Designing a minibinder against the oxygen sensor histidine kinase NreB

The target was NreB from Hyphomicrobiales, possibly a single domain of it, with this sequence: MTESVRALLVDDAEIEFLTLERMLRRLPGPKRVLDWSPNYADASAVIQRDAHDLYFVDIRLGPDSGLGLIRDARRRGVRKPMIVLTGYGSQEVDRAATEAGANDYLVKGEFDAVLLERTIRYAERNARDIVELDRRLAQSEAATRELKVQTVRRANAEAELSEVLRRTVNEQEAERQRIARELHDSLGQSLALLQLGLDSMARGVSGAADLRDEIASLKGLTVRISEEVNRLAWEIRPTALDDLGLQEAIRQLPAEWRSRCSLDFDLHLALDRRLPAGLDSALYRVLQEAITNIVRHAGATRAGIILECTGEEVRMIVEDDGRGFSAEETGPVGPSSRRLGLLGIRERLSLVGGSLEIESAPGRGTTLFARVPL

The starting design was a minibinder of 64 residues: MSEEEEIKKKLEEILKKHGLSLENVTFRELYRAAKESGVSFEEFIKLFRILRKFRSKFGFFRFR

The predicted pose of the binder on its target:
Amino acid sequence: MTESVRALLVDDAEIEFLTLERMLRRLPGPKRVLDWSPNYADASAVIQRDAHDLYFVDIRLGPDSGLGLIRDARRRGVRKPMIVLTGYGSQEVDRAATEAGANDYLVKGEFDAVLLERTIRYAERNARDIVELDRRLAQSEAATRELKVQTVRRANAEAELSEVLRRTVNEQEAERQRIARELHDSLGQSLALLQLGLDSMARGVSGAADLRDEIASLKGLTVRISEEVNRLAWEIRPTALDDLGLQEAIRQLPAEWRSRCSLDFDLHLALDRRLPAGLDSALYRVLQEAITNIVRHAGATRAGIILECTGEEVRMIVEDDGRGFSAEETGPVGPSSRRLGLLGIRERLSLVGGSLEIESAPGRGTTLFARVPL
Amino acid sequence: MSEEEEIKKKLEEILKKHGLSLENVTFRELYRAAKESGVSFEEFIKLFRILRKFRSKFGFFRFR
């Protein structure tokens, strides 16, 4: 299917029209029909209709300039290829044609059909390329604007989520503090009163050995229940953490764990002040999870804890001499309870700006490196 | 030179400066020496990893 190309020559000489028409008729490719405008005024009106596919414009149109005609056409939005015709070629003519918006130029009397065809083909390609580049630039600018909007929206959503998570963790820790205090104060006192009552009953019983044995058995039960309550309160949140701070809570660990494991604690504690409540809670939860892992999984005989303030951060290091674990056990497919515990610890530290590193390998124990900025 | 080799060289330099041996250094001694040498916490963890590769039971405990 062949479309004809409508071309316009703007030149005041009819011989130039006849010459160009004859050359165009002989060119290979699409049929080209040449129209003629002999002056500026006629050409301006014809070009405004934008009904031609290709323009040839003589650089001189009597008293008027062909370059001015091209300039005016471009200002009105005509984007079709325009080729300047000139009587002589120079760098100055080339530059002036380009600045006016022409796609190329030809020197009258110095071109044949081969050069004409090539000039037309390159001018048509140049015109299409300019239009396509402008379109792509507009699209790129619009995409950039949308990306900037979405980046801001994402940042705002992330900040809101982080604040919700921080508030939820704080409320959870506050509830744990309330429960642990209530367990320690209320149930501990009730059990102490029960034990005193049993002591009183035992002193009042004479000559009833099986009744004294039954009372002694009940006293043993109250002691075991009291120990269980204290253990649960410590697991929820030790009162020493709230009353005396993180360092003192850690100092009490050997006594709290003596009956439950044969773990030998080695403590190096060098904090010189109380931490803000958020930091001590985060570090305490790291420690609590670490000790739980040591007791449940490691088979360790020793645990070392370093806690110190160094420069603008607090560092806590927890080490055991147990069997260790591989990176696969902490990855997506590792044991569920260990994987979830370590992920929770890492998230808790990140909420206070801290970090957690874990070094473990089978047969080589485990070391946790936690730090929190002050 | 690989990053691992650079870290190993730094480990040996720190140990030599503080009169410590690769075979006998404890965790506490290494940690203290690294702090005195101005080593960042991240860099200390890398030193610890290298030392652990050369010893099967590294830690700040000496098993008796």

The site of interest lay on the target's beta strands, between D266 and R371. It combined hydrophobic side chains, such as I306, I317 and F369, with polar and charged ones, including D266, H268, E308, R315, E319, E359 and R371. Throughout, residues numbered up to 64 belong to the binder, and those with higher numbers to the target. All structures and changes in binding came from computation, and none was measured.

Step 1 made F41V, in the binder's third helix, and scoring against the target placed it below the starting design. Neither version had a reliably modelled position on the target, so no contact could explain the drop.

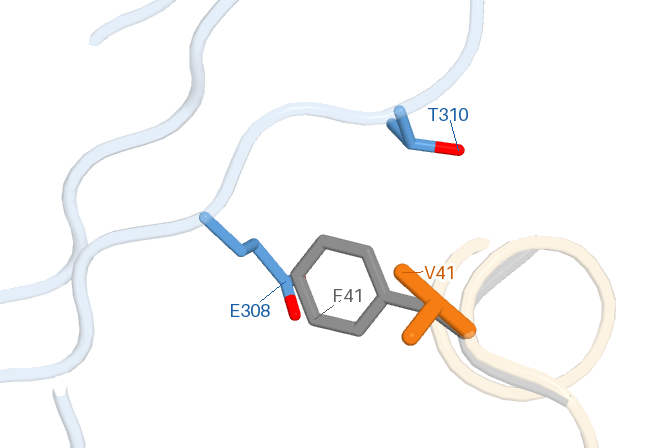
F41V is shown near target E308 and T310, with the old side chain gray, the new one orange and the target's residues blue. Only one of the repeated predictions is pictured each time, with dashes for its possible hydrogen bonds; the text goes by what most predictions agree on, which may be fewer bonds.

Step 2 made F41D, and the complex was predicted to form less readily. A small acid had replaced an aromatic ring, but the binder's placement remained too uncertain to show why that mattered. F41 stayed.

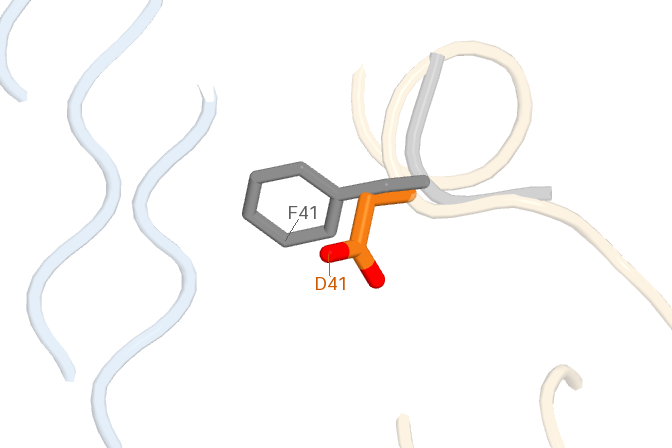
F41D is shown with no target residue near enough to draw.

Step 3 made Y31I+F41L, and this variant showed reduced predicted binding. It removed an aromatic ring from each of the second and third helices. There were no trustworthy contacts to compare, and the effects of the two mutations could not be separated.

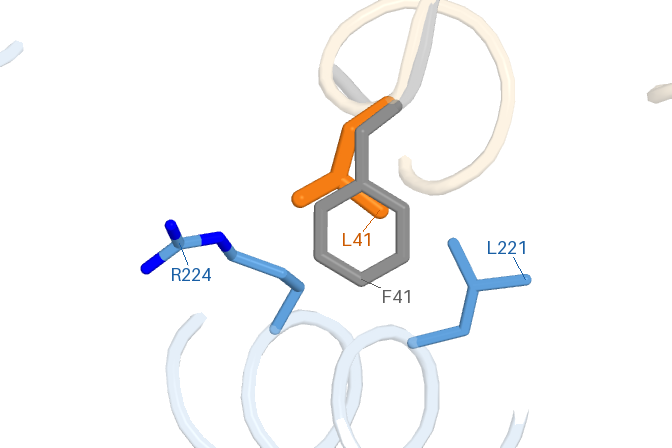
F41L is shown with target L221 and R224.

Step 4 made Y31F+F60I, which the prediction ranked below the starting design. Position 31 lost its hydroxyl, and loop position 60 lost its ring. Once again the binder had no dependable placement from which to infer a cause, and the original sequence remained the best design so far.

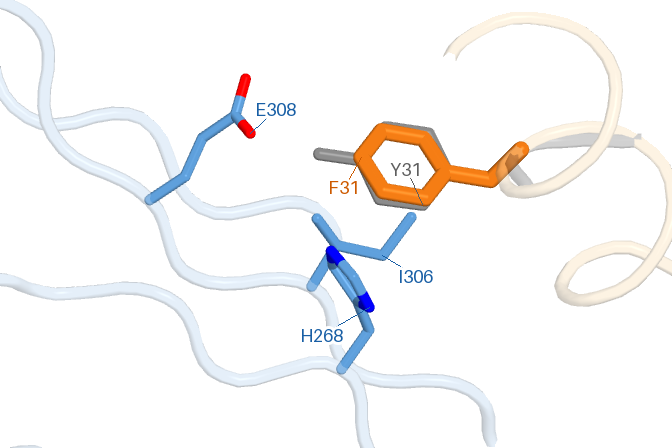
Y31F is shown with target H268, I306 and E308.

Step 5 made R62P, and the complex was expected to form more readily. The binder could now be placed with confidence, yet P62, in a loop near the end of the chain, made no lasting contact with the target. Proline restricts the backbone, and the mutation also removed a positive charge. Either might have helped indirectly, though the contacts did not settle the matter. R62P was carried forward.

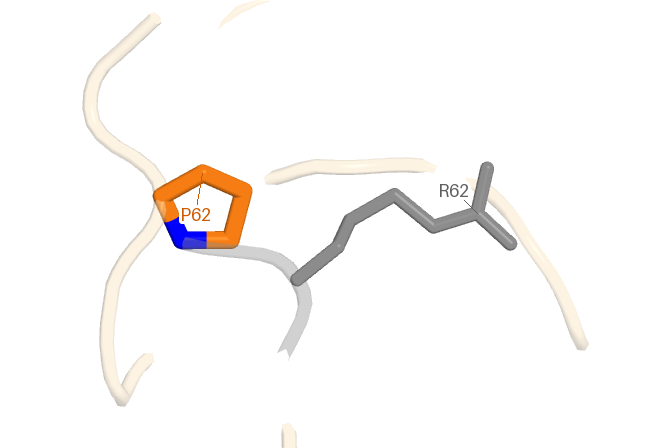
R62P is shown with no target residue within drawing distance.

Step 6 made F27L+E42D, and the variant showed improved binding in the model. In the second helix, F27 had rested against target I306 and I317; L27 kept both partners and also reached E319. In the third helix, the shorter D42 preserved the salt bridge that E42 had made with target R371.

Nearby, binder Y31 gained contact with I306 and binder K35 with E308, while binder R28 traded a hydrogen bond to H268 for one to the backbone of L267. The smaller leucine may have let the helix settle better on the strands, but neither mutation was tested alone. Both were kept.

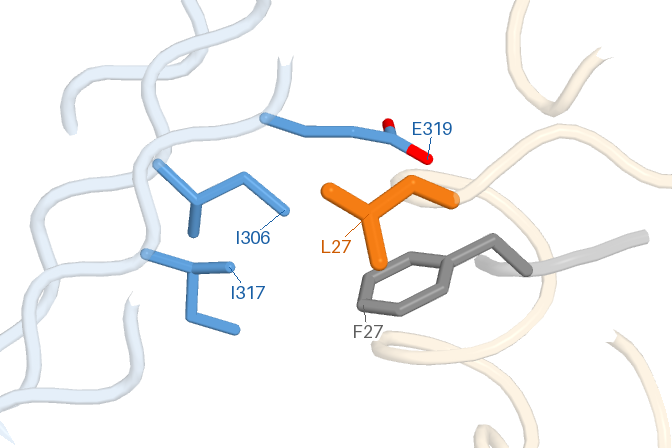
F27L is shown with target I306, I317 and E319.

Step 7 made R28L, and computed scoring put it below the best design so far. R28, in the second helix, had formed a salt bridge with target D266, hydrogen-bonded to the L267 backbone and leaned on H268. Leucine touched D266, H268, G304 and I306, but its side chain could make neither polar bond. The binder shifted, and its R32 took up a salt bridge with D266. Its Y31 moved toward H268, giving up packing against E308 and I317 and a hydrogen bond to R315. The new contacts apparently did not repay these losses, and R28 was retained.

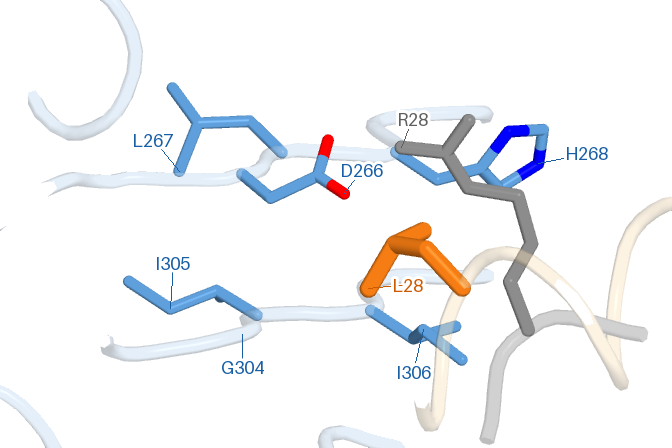
R28L is shown with target D266, L267, H268, G304, I305 and I306.

Step 8 made R28N+F41W, and the complex was predicted to form less readily. N28 hydrogen-bonded to target D266 but, being neutral, could not keep the salt bridge. F41 had lain against target R315, I317, F369 and R371, whereas the larger tryptophan met I306, R315 and I317. Binder Y31 lost the same contacts as in step 7, which suggested that R28 helped hold the second helix in place. Either mutation could have caused the decline, and neither was kept.

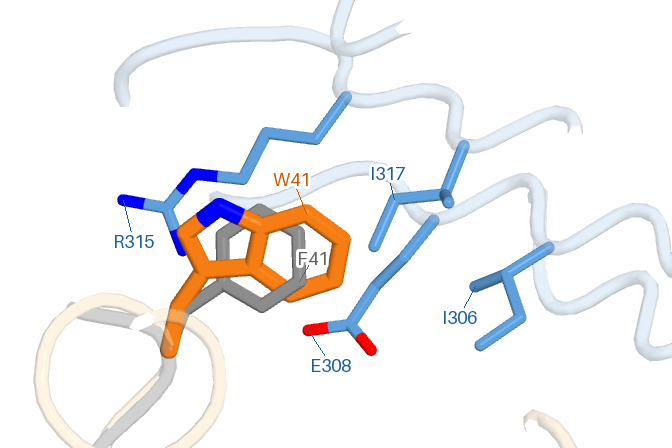
F41W is shown with target I306, E308, R315 and I317.

Step 9 made L27A+Y31F+S56F+F61Y, and the variant showed greatly reduced predicted binding. Beforehand, L27 and Y31 had both covered target I306 and I317, and Y31 had hydrogen-bonded to E308 and R315. S56, in the third helix, had touched R364, and loop residue F61 had grazed D321. Afterward the binder could no longer be placed reliably. Losing the leucine's bulk and the tyrosine's hydroxyl was a plausible cause, although the other mutations could have contributed. The set was discarded.

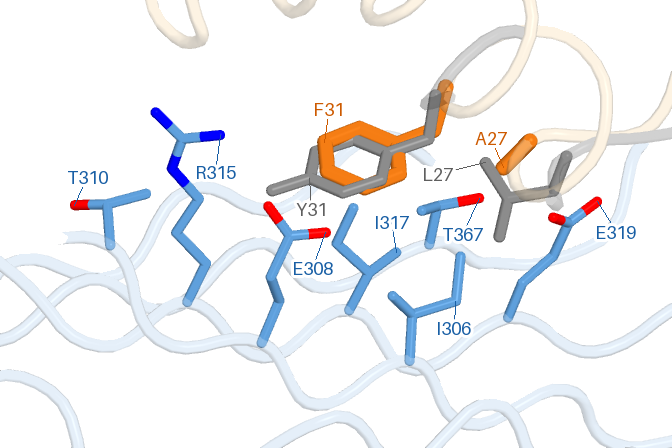
Y31F and L27A are shown with target residues including I306, E308, R315, I317 and E319.

Step 10 made Y31L+F41Y+R49S+F63Y, which the prediction placed far below the best design so far. L31 lacked the tyrosine's hydrogen bonds and only brushed target I306, E308 and I317. Y41 stayed against R315 and R371 but left the hydrophobic I317 and F369. In the third helix, S49 offered a hydrogen bond to E359 where R49 had formed salt bridges with E357 and E359. Loop residue F63 had lain along R302 to G304 and E319 to D321, while Y63 only skimmed R302. With contacts eroded at every mutated position, no single change could be blamed, and none was kept.

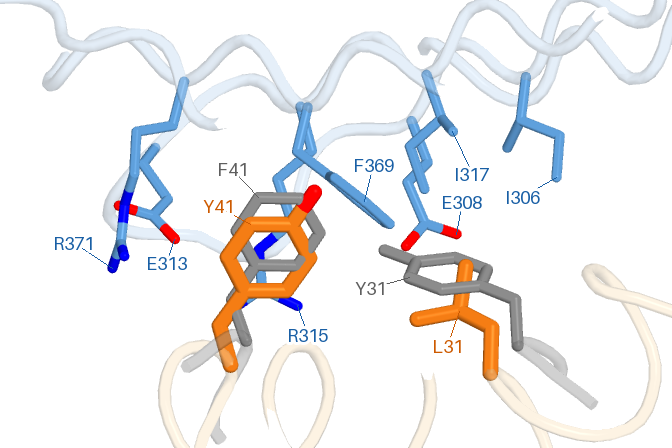
F41Y and Y31L are shown with target residues including I306, E308, R315, I317, F369 and R371.

Step 11 made F48H, and the complex was expected to form more readily. F48, in the third helix, had pressed against target E359, T367 and F369. Histidine kept the packing with T367 and F369 and formed hydrogen bonds to E319 and E359. Its ring is flat like phenylalanine's but carries nitrogens that can donate hydrogen bonds, which probably suited a spot where an aromatic side chain bordered acidic ones.

Elsewhere, binder L27 gained contact with G304, F44 with I317 and R52 with E319. R52 lost its packing against R364 and its bond to the G365 backbone, and F63 drew away from R302. F48H was carried forward.

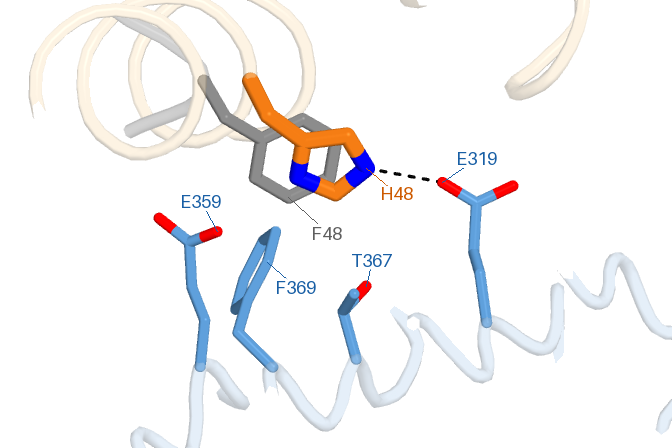
F48H is shown with target E319, E359, T367 and F369.

Step 12 made F41T, and this variant showed sharply reduced binding in the model. The phenylalanine had spanned target R315, I317, F369 and R371; with threonine, the binder had no dependable placement. A small polar side chain presumably could not cover that surface. This agreed with the earlier declines for valine and aspartate, and with those for leucine, tryptophan and tyrosine, although those three had come with other mutations. F41 was retained.

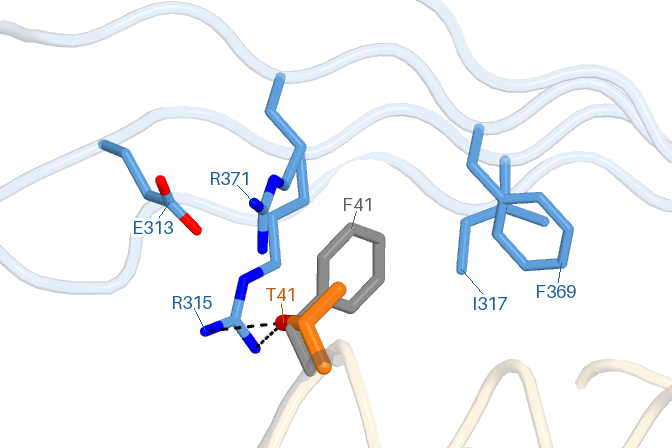
F41T is shown with target E313, R315, I317, F369 and R371.

Step 13 made F60Y, and computed scoring put it about level with the best design so far. Neither side chain at this loop position stayed in contact with the target, so the added hydroxyl probably had little to act on. The mutation was not adopted.

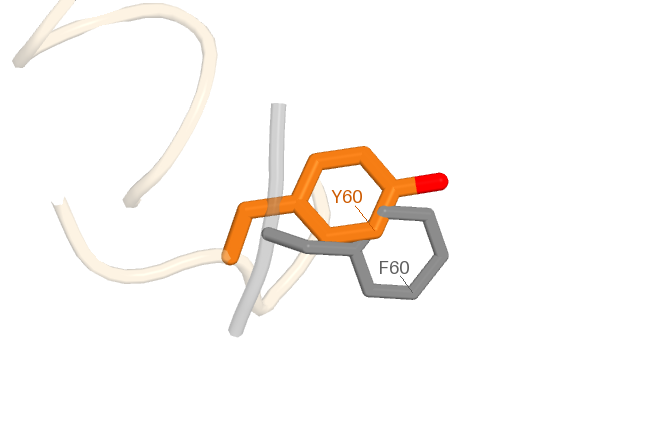
F60Y is shown with no target residue close enough to appear.

Step 14 made R32I+K35M+R52K+S56A, and the complex was predicted to form more readily. In the second helix, I32 sat against target H268, which R32 had only grazed. M35 gave up the lysine's salt bridge with E308 and merely brushed R315. In the third helix, K52 kept the salt bridge with E319 but lost the arginine's hydrogen bonds to T367 and the backbones of D320 and R364. A56 touched R364 as serine had.

Binder R28 also gained packing against D266, and Y31 against H268. A closer fit around H268 may have outweighed the lost polar bonds, but the contacts did not fully explain the gain, and no mutation was isolated. All four were kept.

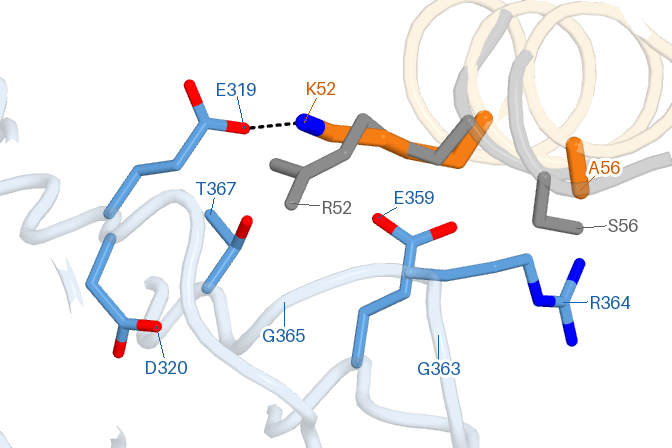
R52K and S56A are shown with target residues including E319, D320, R364 and T367.

The best design overall carried F27L+R32I+K35M+E42D+F48H+R52K+S56A+R62P. It had a confidently modelled interface and was predicted to bind far better than the starting design.

Its sequence was: MSEEEEIKKKLEEILKKHGLSLENVTLRELYIAAMESGVSFDEFIKLHRILKKFRAKFGFFPFR

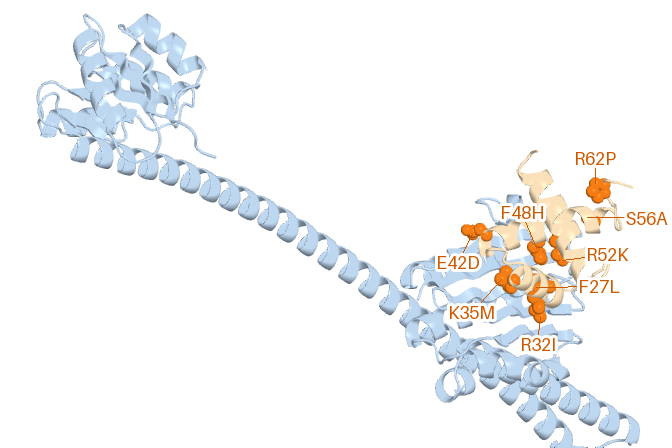
The final complex is shown with the target pale blue, the binder pale orange and the side chains that differ from the start as orange spheres.

For this target, the predictions favored two binder helices laying hydrophobic side chains across I306, I317 and F369. Binder L27, Y31, F41, F44 and I45 supplied that cover, with Y31 also hydrogen-bonding to target E308 and R315. The clearest preference was for phenylalanine at 41, where every variant with a replacement fared worse.

Around this core, the predictions favored polar partners for the target's acids: arginine at 28 for D266, and histidine at 48 for E319 and E359, each supported by a single mutation. Less directly supported were an acid at 42 facing R371, bases at 49 and 52 facing E359 and E319 respectively, isoleucine at 32 against H268 and a small residue at 56 against R364. Proline at 62 was favored despite making no lasting contact. The predictions argued against replacing F41, against removing the charge at 28, and against combinations that cut back L27 or R49 while stripping Y31 of its hydroxyl.